The starting design is a 68-residue helical minibinder modelled against spore-associated protein A from Streptosporangiales.

Target: MGKVRRTAALALGMAATLAGSVALSSPAMAASSPVEACGGGSYHVIDQAGLGKYATVYLLYNGSTNCVVTWKKAPYAGGTMRISGYLEVPAINKIDSDAGNYRYYAGPVKFSAAGKCIRWGGSYGLSDPFITYHSPLGHCG

Starting design: DKEFIKIIKKIYKKLKKQGLDPDRIAIIIFILLREVGYKDKKIIEEIFKGLDKEVAKKLKELFKRYIQ

Co-folded model of the target and the binder:
Amino acid sequence: MGKVRRTAALALGMAATLAGSVALSSPAMAASSPVEACGGGSYHVIDQAGLGKYATVYLLYNGSTNCVVTWKKAPYAGGTMRISGYLEVPAINKIDSDAGNYRYYAGPVKFSAAGKCIRWGGSYGLSDPFITYHSPLGHCG
Amino acid sequence: DKEFIKIIKKIYKKLKKQGLDPDRIAIIIFILLREVGYKDKKIIEEIFKGLDKEVAKKLKELFKRYIQ
Repeated sequence: MGKVRRTAALALGMAATLAGSVALSSPAMAASSPVEACGGGSYHVIDQAGLGKYATVYLLYNGSTNCVVTWKKAPYAGGTMRISGYLEVPAINKIDSDAGNYRYYAGPVKFSAAGKCIRWGGSYGLSDPFITYHSPLGHCG
Repeated sequence: DKEFIKIIKKIYKKLKKQGLDPDRIAIIIFILLREVGYKDKKIIEEIFKGLDKEVAKKLKELFKRYIQ
């Protein structure tokens, strides 16, 4: 399993060390939009689902690659919360996810699924609240 | 690790009470287990002990599909 990197992710492993020159991971400049979180370019939102008042799970597409981002809403953006997003392509036995204690968003979770059906979703919180979305199988084209 | 198991079991009970179908419950638990990296067989076994038959079946299918 390859290591998934997040622009918003703090350098968690290194930041935990006591000798750690806690490098402030500069990515305080979190992406300003779900499109930017997915890498910009021709990404555009093709579906979305709310996680209550707290966040929106976005499904984006750029013509070849699907991307999932779970984006926190104001005023909850900026506070740390466990959030997650995932993308699943059952036909090729592929799934990926991002979960962690994030201030702004989880993701991007992305890989090619052209011509294949996907499931996608995400969550906000873990205990109180715990709100989740799980799509039906879809977006098959 | 004991705390993670307790959290999963709490989530499972809440999801059952909400009436979520076994597929949804299974994928939720699977994603949470990905968070810990599937690193402890004992944790996995303990979580399976507490699951309904249908949820356990669906979760096994996810492991088969994605962890081979």

The binder's helix 2 lies across the target's strands, with nonpolar side chains on Tyr86, Ile95, Phe130 and His134 and salt bridges to Arg82 and Asp96. Helix 1 meets the target's loop around Leu126, and helix 4 sits by its Asn93. Every effect below rests on how a structure prediction rates the interface, so structures and outcomes alike are computed, not measured. Each mutant is compared with the baseline, the best design so far.

What does p.Arg65Trp do in helix 4? It is strongly disfavored by the calculation. Arginine hydrogen-bonds to the target's Asn93 and Pro90 backbone, while the mutant has no reliable placement. A rigid indole probably cannot reproduce those bonds.

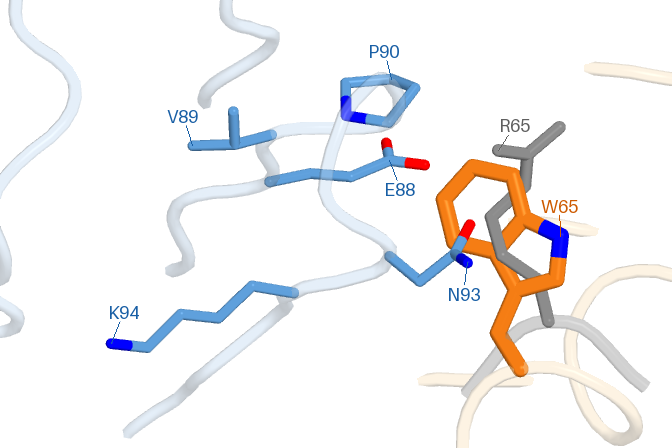
Position 65 on the baseline's pose, with the old arginine gray, the new tryptophan orange and target residues, including Pro90 and Asn93, blue. Throughout, dashed lines are the polar contacts of just the one model drawn; the text counts only contacts that most of the models share.

How does p.Tyr66Asn fare next door? The calculation disfavors it by a wide margin. Tyrosine hydrogen-bonds to the target's Glu88 and covers Asn93, Lys94 and Ile95. Asparagine yields no convincing complex, perhaps because this pose depends on the ring's reach.

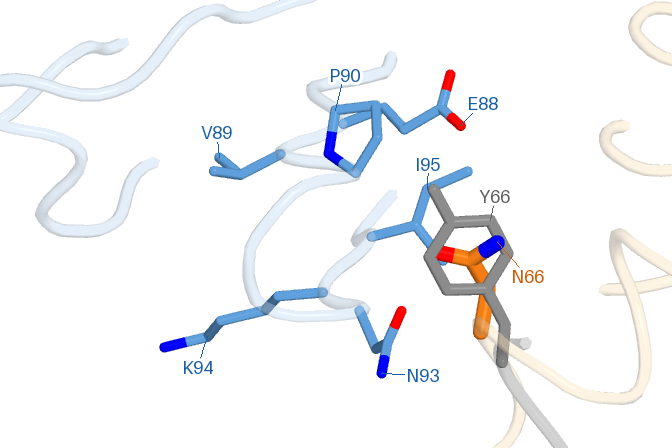
p.Tyr66Asn on the baseline's pose, near target Glu88, Asn93 and Ile95.

What happens with p.Arg34Asp in helix 2? This mutant is heavily disfavored, and its position is uncertain. Arginine forms a salt bridge with the target's Asp96 and a hydrogen bond with Ser97. Aspartate would likely turn attraction into repulsion.

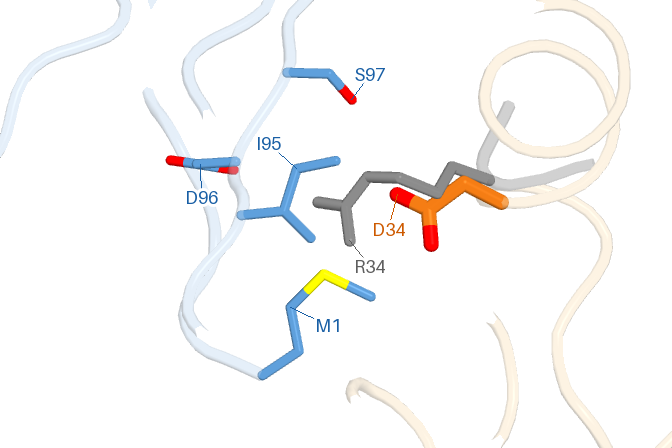
p.Arg34Asp on the baseline's pose, near target Asp96 and Ser97.

What about p.Leu32Lys, in the same helix? It is disfavored. Leucine only grazes the target's Arg82 and Leu126, whereas lysine hydrogen-bonds to Ser123 and rests on Phe130. Despite other gains, binder Ile11 leaves target Leu126 and binder Ile28 leaves target Phe130, so lost nonpolar packing may outweigh the new bonds.

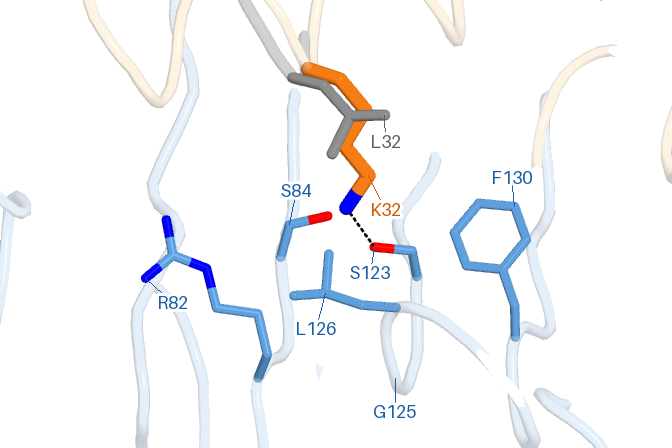
p.Leu32Lys with target Arg82, Ser123, Leu126 and Phe130.

How is p.Tyr66Lys received? The calculation strongly disfavors it and finds no dependable pose. Lysine could in principle pair with the target's Glu88, but it lacks tyrosine's flat packing surface and may be repelled by the target's Lys94.

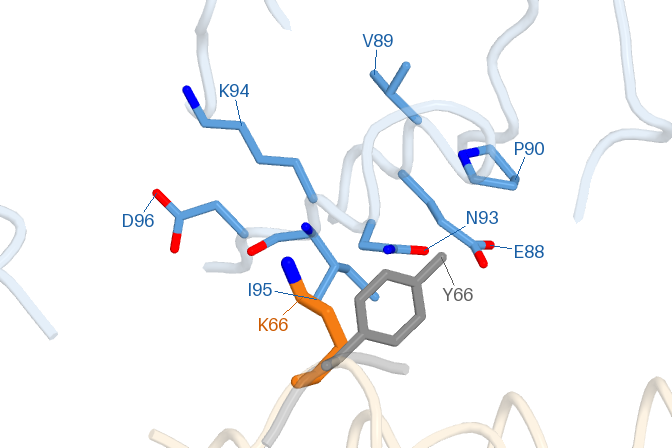
p.Tyr66Lys on the baseline's pose, near target Glu88, Lys94 and Ile95.

What follows from p.Phe30Asp in helix 2? It is sharply disfavored, with no trustworthy arrangement of the chains. Phenylalanine lies against the target's Ile95, a nonpolar surface that offers a carboxylate nothing to compensate for shedding water.

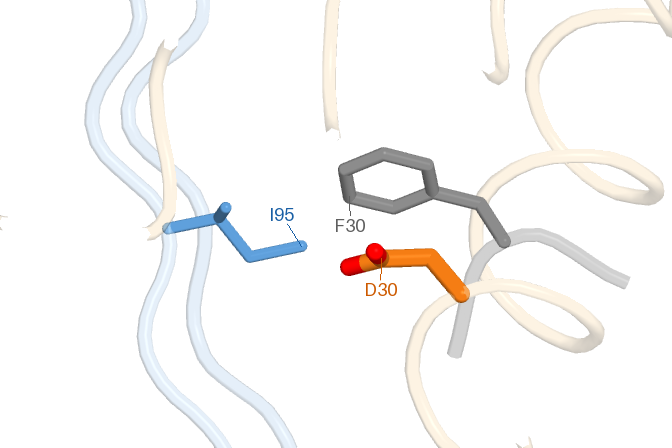
p.Phe30Asp beside target Ile95.

What is the effect of p.Arg65His? The calculation again strongly disfavors the change and cannot settle on a pose. Histidine can donate hydrogen bonds, but is probably too short to match arginine's links to the target's Pro90 and Asn93.

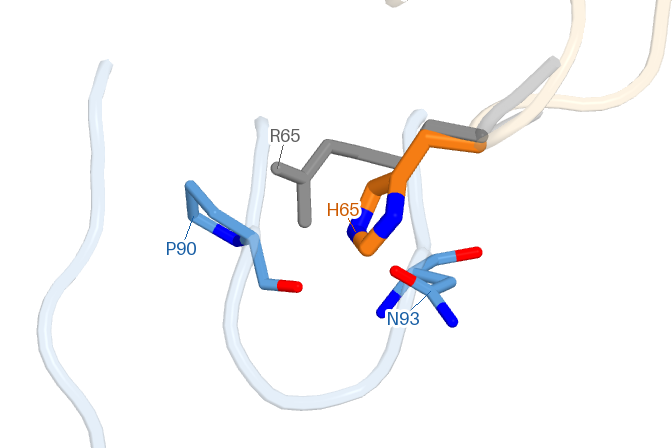
p.Arg65His on the baseline's pose, near target Pro90 and Asn93.

And p.Arg65Asn? It is disfavored, though less severely, and the placement remains doubtful. All three replacements lack arginine's long, flexible, charged side chain, which this pose seems to need at the target's Pro90 and Asn93.

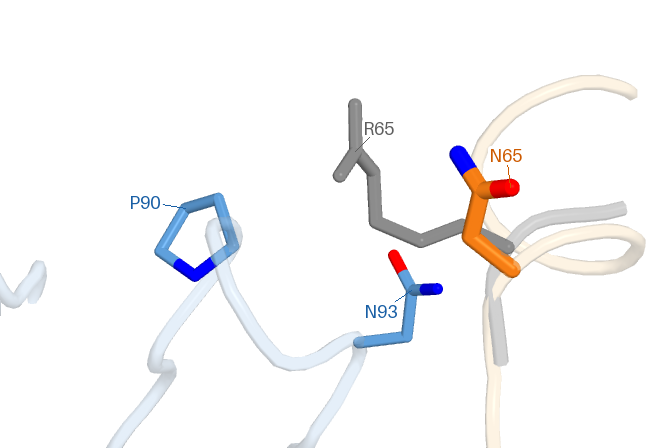
p.Arg65Asn on the baseline's pose, near target Pro90 and Asn93.

What does p.Ile27Ala do in helix 2? It is strongly disfavored. Isoleucine nestles against the target's Tyr86 and His134, and the mutant has no clear docking position. A lone methyl group presumably leaves that space unfilled.

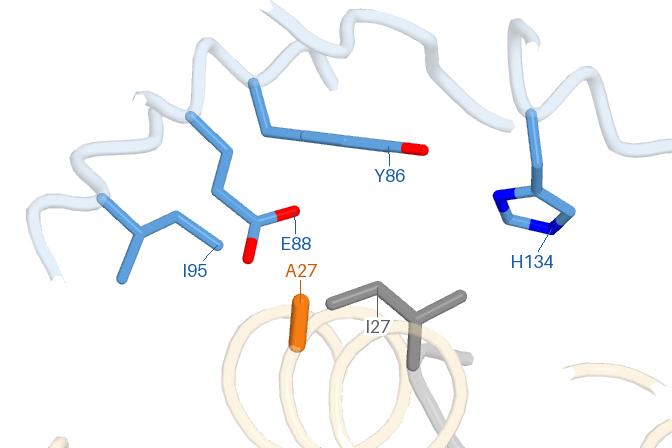
p.Ile27Ala with target Tyr86, Glu88, Ile95 and His134.

How does p.Arg24Ala fare, a turn earlier? The calculation favors it, and it becomes the baseline. Arginine only brushes the target's His134, while alanine sits against it and the binder shifts. Binder Leu15, Asp23 and Ile27 gain contacts with target Phe130, Arg119 and Ile95, respectively. Some are lost, including binder Arg65's hydrogen bond to target Asn93. Removing a bulky positive side chain may let the helix seat better.

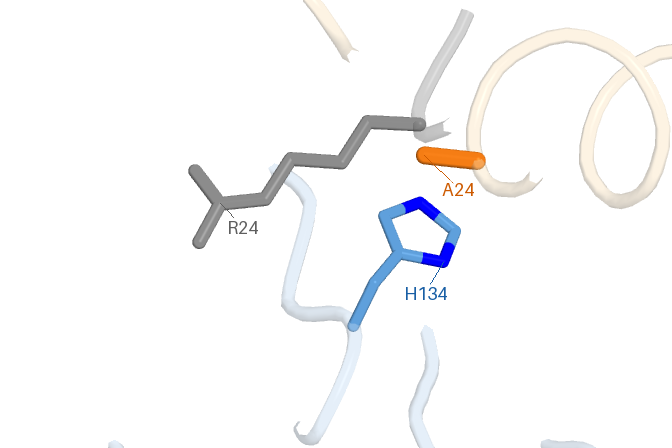
p.Arg24Ala beside target His134.

What comes of p.Ile28Glu in helix 2? It is strongly favored and is carried forward. Isoleucine touches the target's Phe130 and His134; glutamate lies along Thr132 and His134 and hydrogen-bonds to the histidine, a plausible partner for a carboxylate. Binder Ile11 regains target Phe130, binder Gln18 bonds to that residue's backbone, and binder Leu20 reaches target His134. Binder Lys58 also ceases to sit near the like-charged target Arg119, which may help.

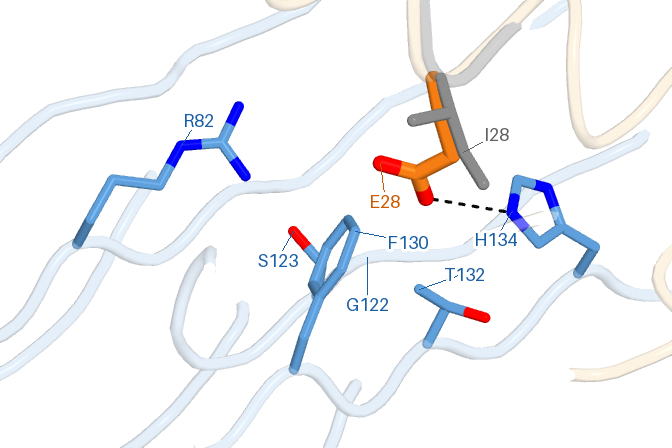
p.Ile28Glu with target Phe130, Thr132 and His134.

What about p.Leu62Tyr in helix 4? This substitution is disfavored. Tyrosine keeps leucine's contact with the target's Ile95, adds Asn93 and hydrogen-bonds to Glu88. However, binder Leu20 loses target His134 and binder Arg34 loses its bond to target Ser97, suggesting that the larger ring disturbs the fit elsewhere.

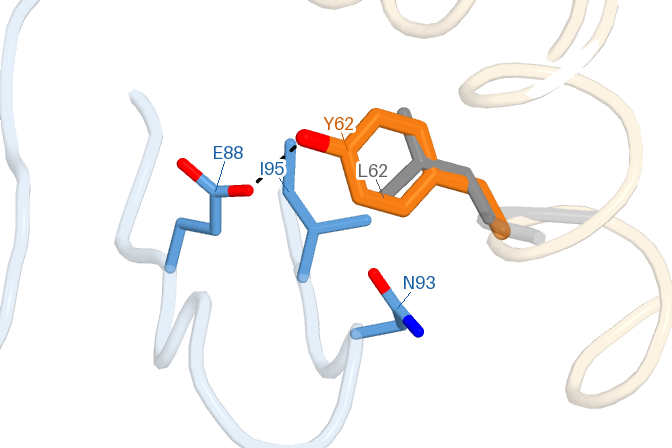
p.Leu62Tyr with target Glu88, Asn93 and Ile95, the old binder laid onto the new pose.

How does p.Gln18Phe compare in helix 1? The calculation is essentially indifferent, so glutamine stays. Its hydrogen bond to the target's Phe130 backbone gives way to ring packing on Phe130 and Thr132, and binder Lys14 bonds to the target's Ser127 backbone. The exchange appears roughly even.

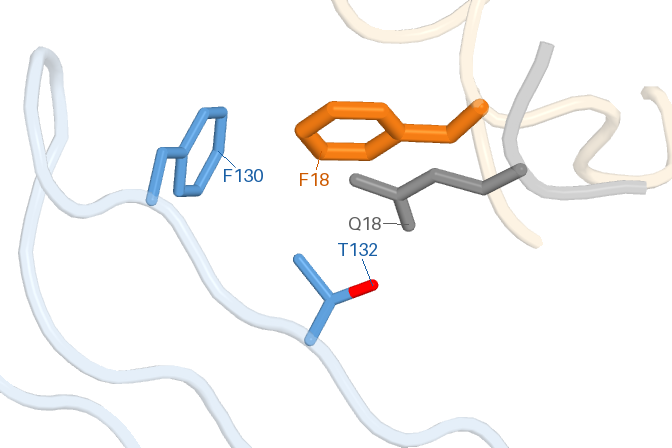
p.Gln18Phe with target Phe130 and Thr132.

What happens with p.Ile31Tyr, midway along helix 2? It is heavily disfavored, and no credible pose emerges. Isoleucine fits against the target's Tyr86 and Ser97, where a long aromatic side chain probably lacks room.

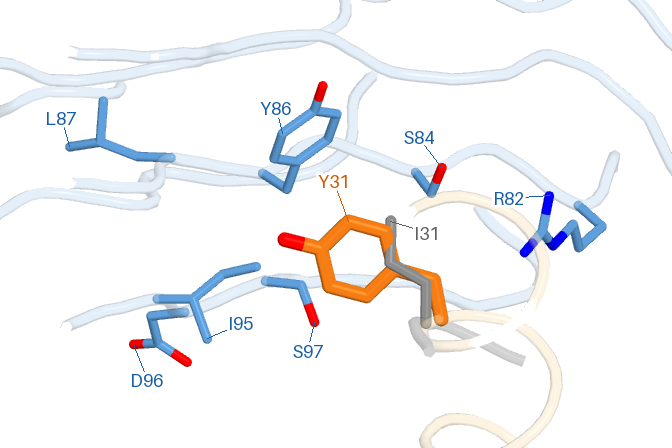
p.Ile31Tyr with target Tyr86, Ile95 and Ser97.

What do p.Ile11Ala and p.Tyr66Asn do together? The pair is favored by the calculation, and both enter the baseline. In helix 1, alanine gives up most of isoleucine's packing on the target's Leu126 and Phe130, while binder Leu32 takes up contact with Leu126. Binder Tyr66 has by now lost target Glu88, and only packs on Ile95 and bonds to its backbone. Asparagine keeps both, adding a bond to the target's Asn93 backbone and contact with Lys94. Neither substitution can be credited alone, but the contrast with p.Tyr66Asn in the starting design suggests that context matters.

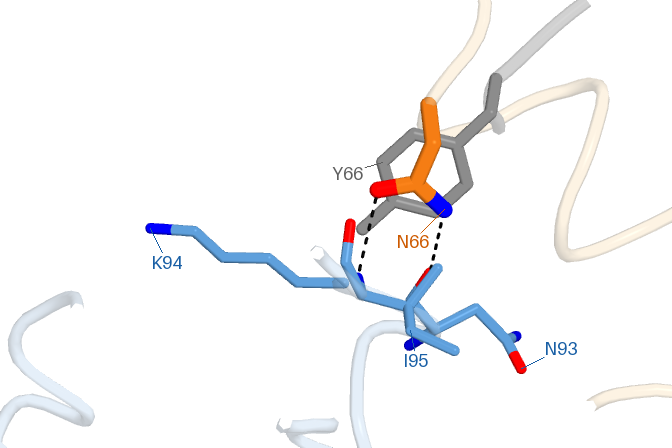
p.Tyr66Asn with target Asn93, Lys94 and Ile95.

How do p.Lys14Ile and p.Leu62Tyr fare together? The calculation disfavors them. In helix 1, isoleucine retains lysine's packing on the target's Ser127 and Phe130 but cannot form its salt bridge with Asp128. Tyrosine again bonds to target Glu88, and binder Leu20 again loses target His134. Either substitution could contribute, although p.Leu62Tyr was also disfavored alone.

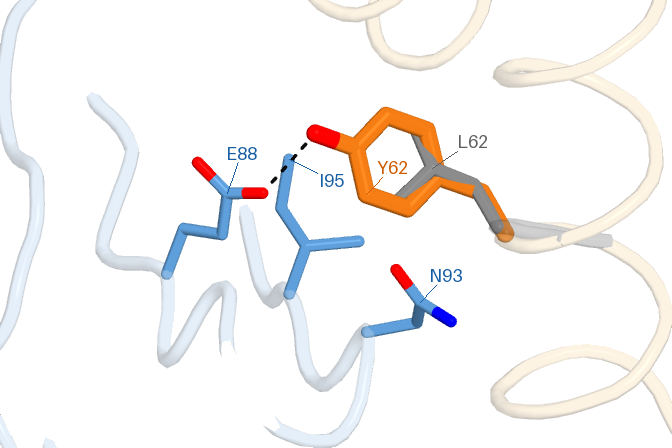
p.Leu62Tyr with target Glu88, Asn93 and Ile95.

The best design overall carries p.Ile11Ala, p.Arg24Ala, p.Ile28Glu and p.Tyr66Asn. It is strongly favored over the start, with a confidently predicted interface.

Final design: DKEFIKIIKKAYKKLKKQGLDPDAIAIEIFILLREVGYKDKKIIEEIFKGLDKEVAKKLKELFKRNIQ

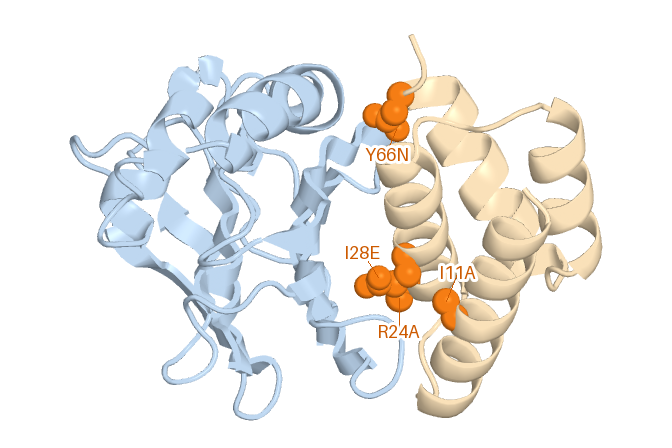
The final complex, with the target pale blue, the binder pale orange and the substituted side chains as orange spheres.

For this target, the predictions favor a nonpolar center on helix 2, with binder Ile27, Phe30 and Ile31 covering target Tyr86 and Ile95. Beside the target's His134, they favor a small residue at binder position 24 and a hydrogen-bonding glutamate at 28. Complementary charges ring the final interface, with binder Lys14, Asp21, Arg34, Glu35 and Lys58 paired to target Asp128, Arg119, Asp96, Arg82 and Glu88, respectively, though only Arg34 was changed in isolation. On helix 4, arginine is preferred at 65, at least in the starting pose, while 66 suits tyrosine initially and accepts a backbone-bonding asparagine in the later setting. Position 18 tolerates an amide or an aromatic ring.

The predictions argue against acids at binder positions 30 and 34, shrinking 27, lysine at 32 or 66, and tyrosine at 31 or 62. A new hydrogen bond is not enough if packing elsewhere is lost.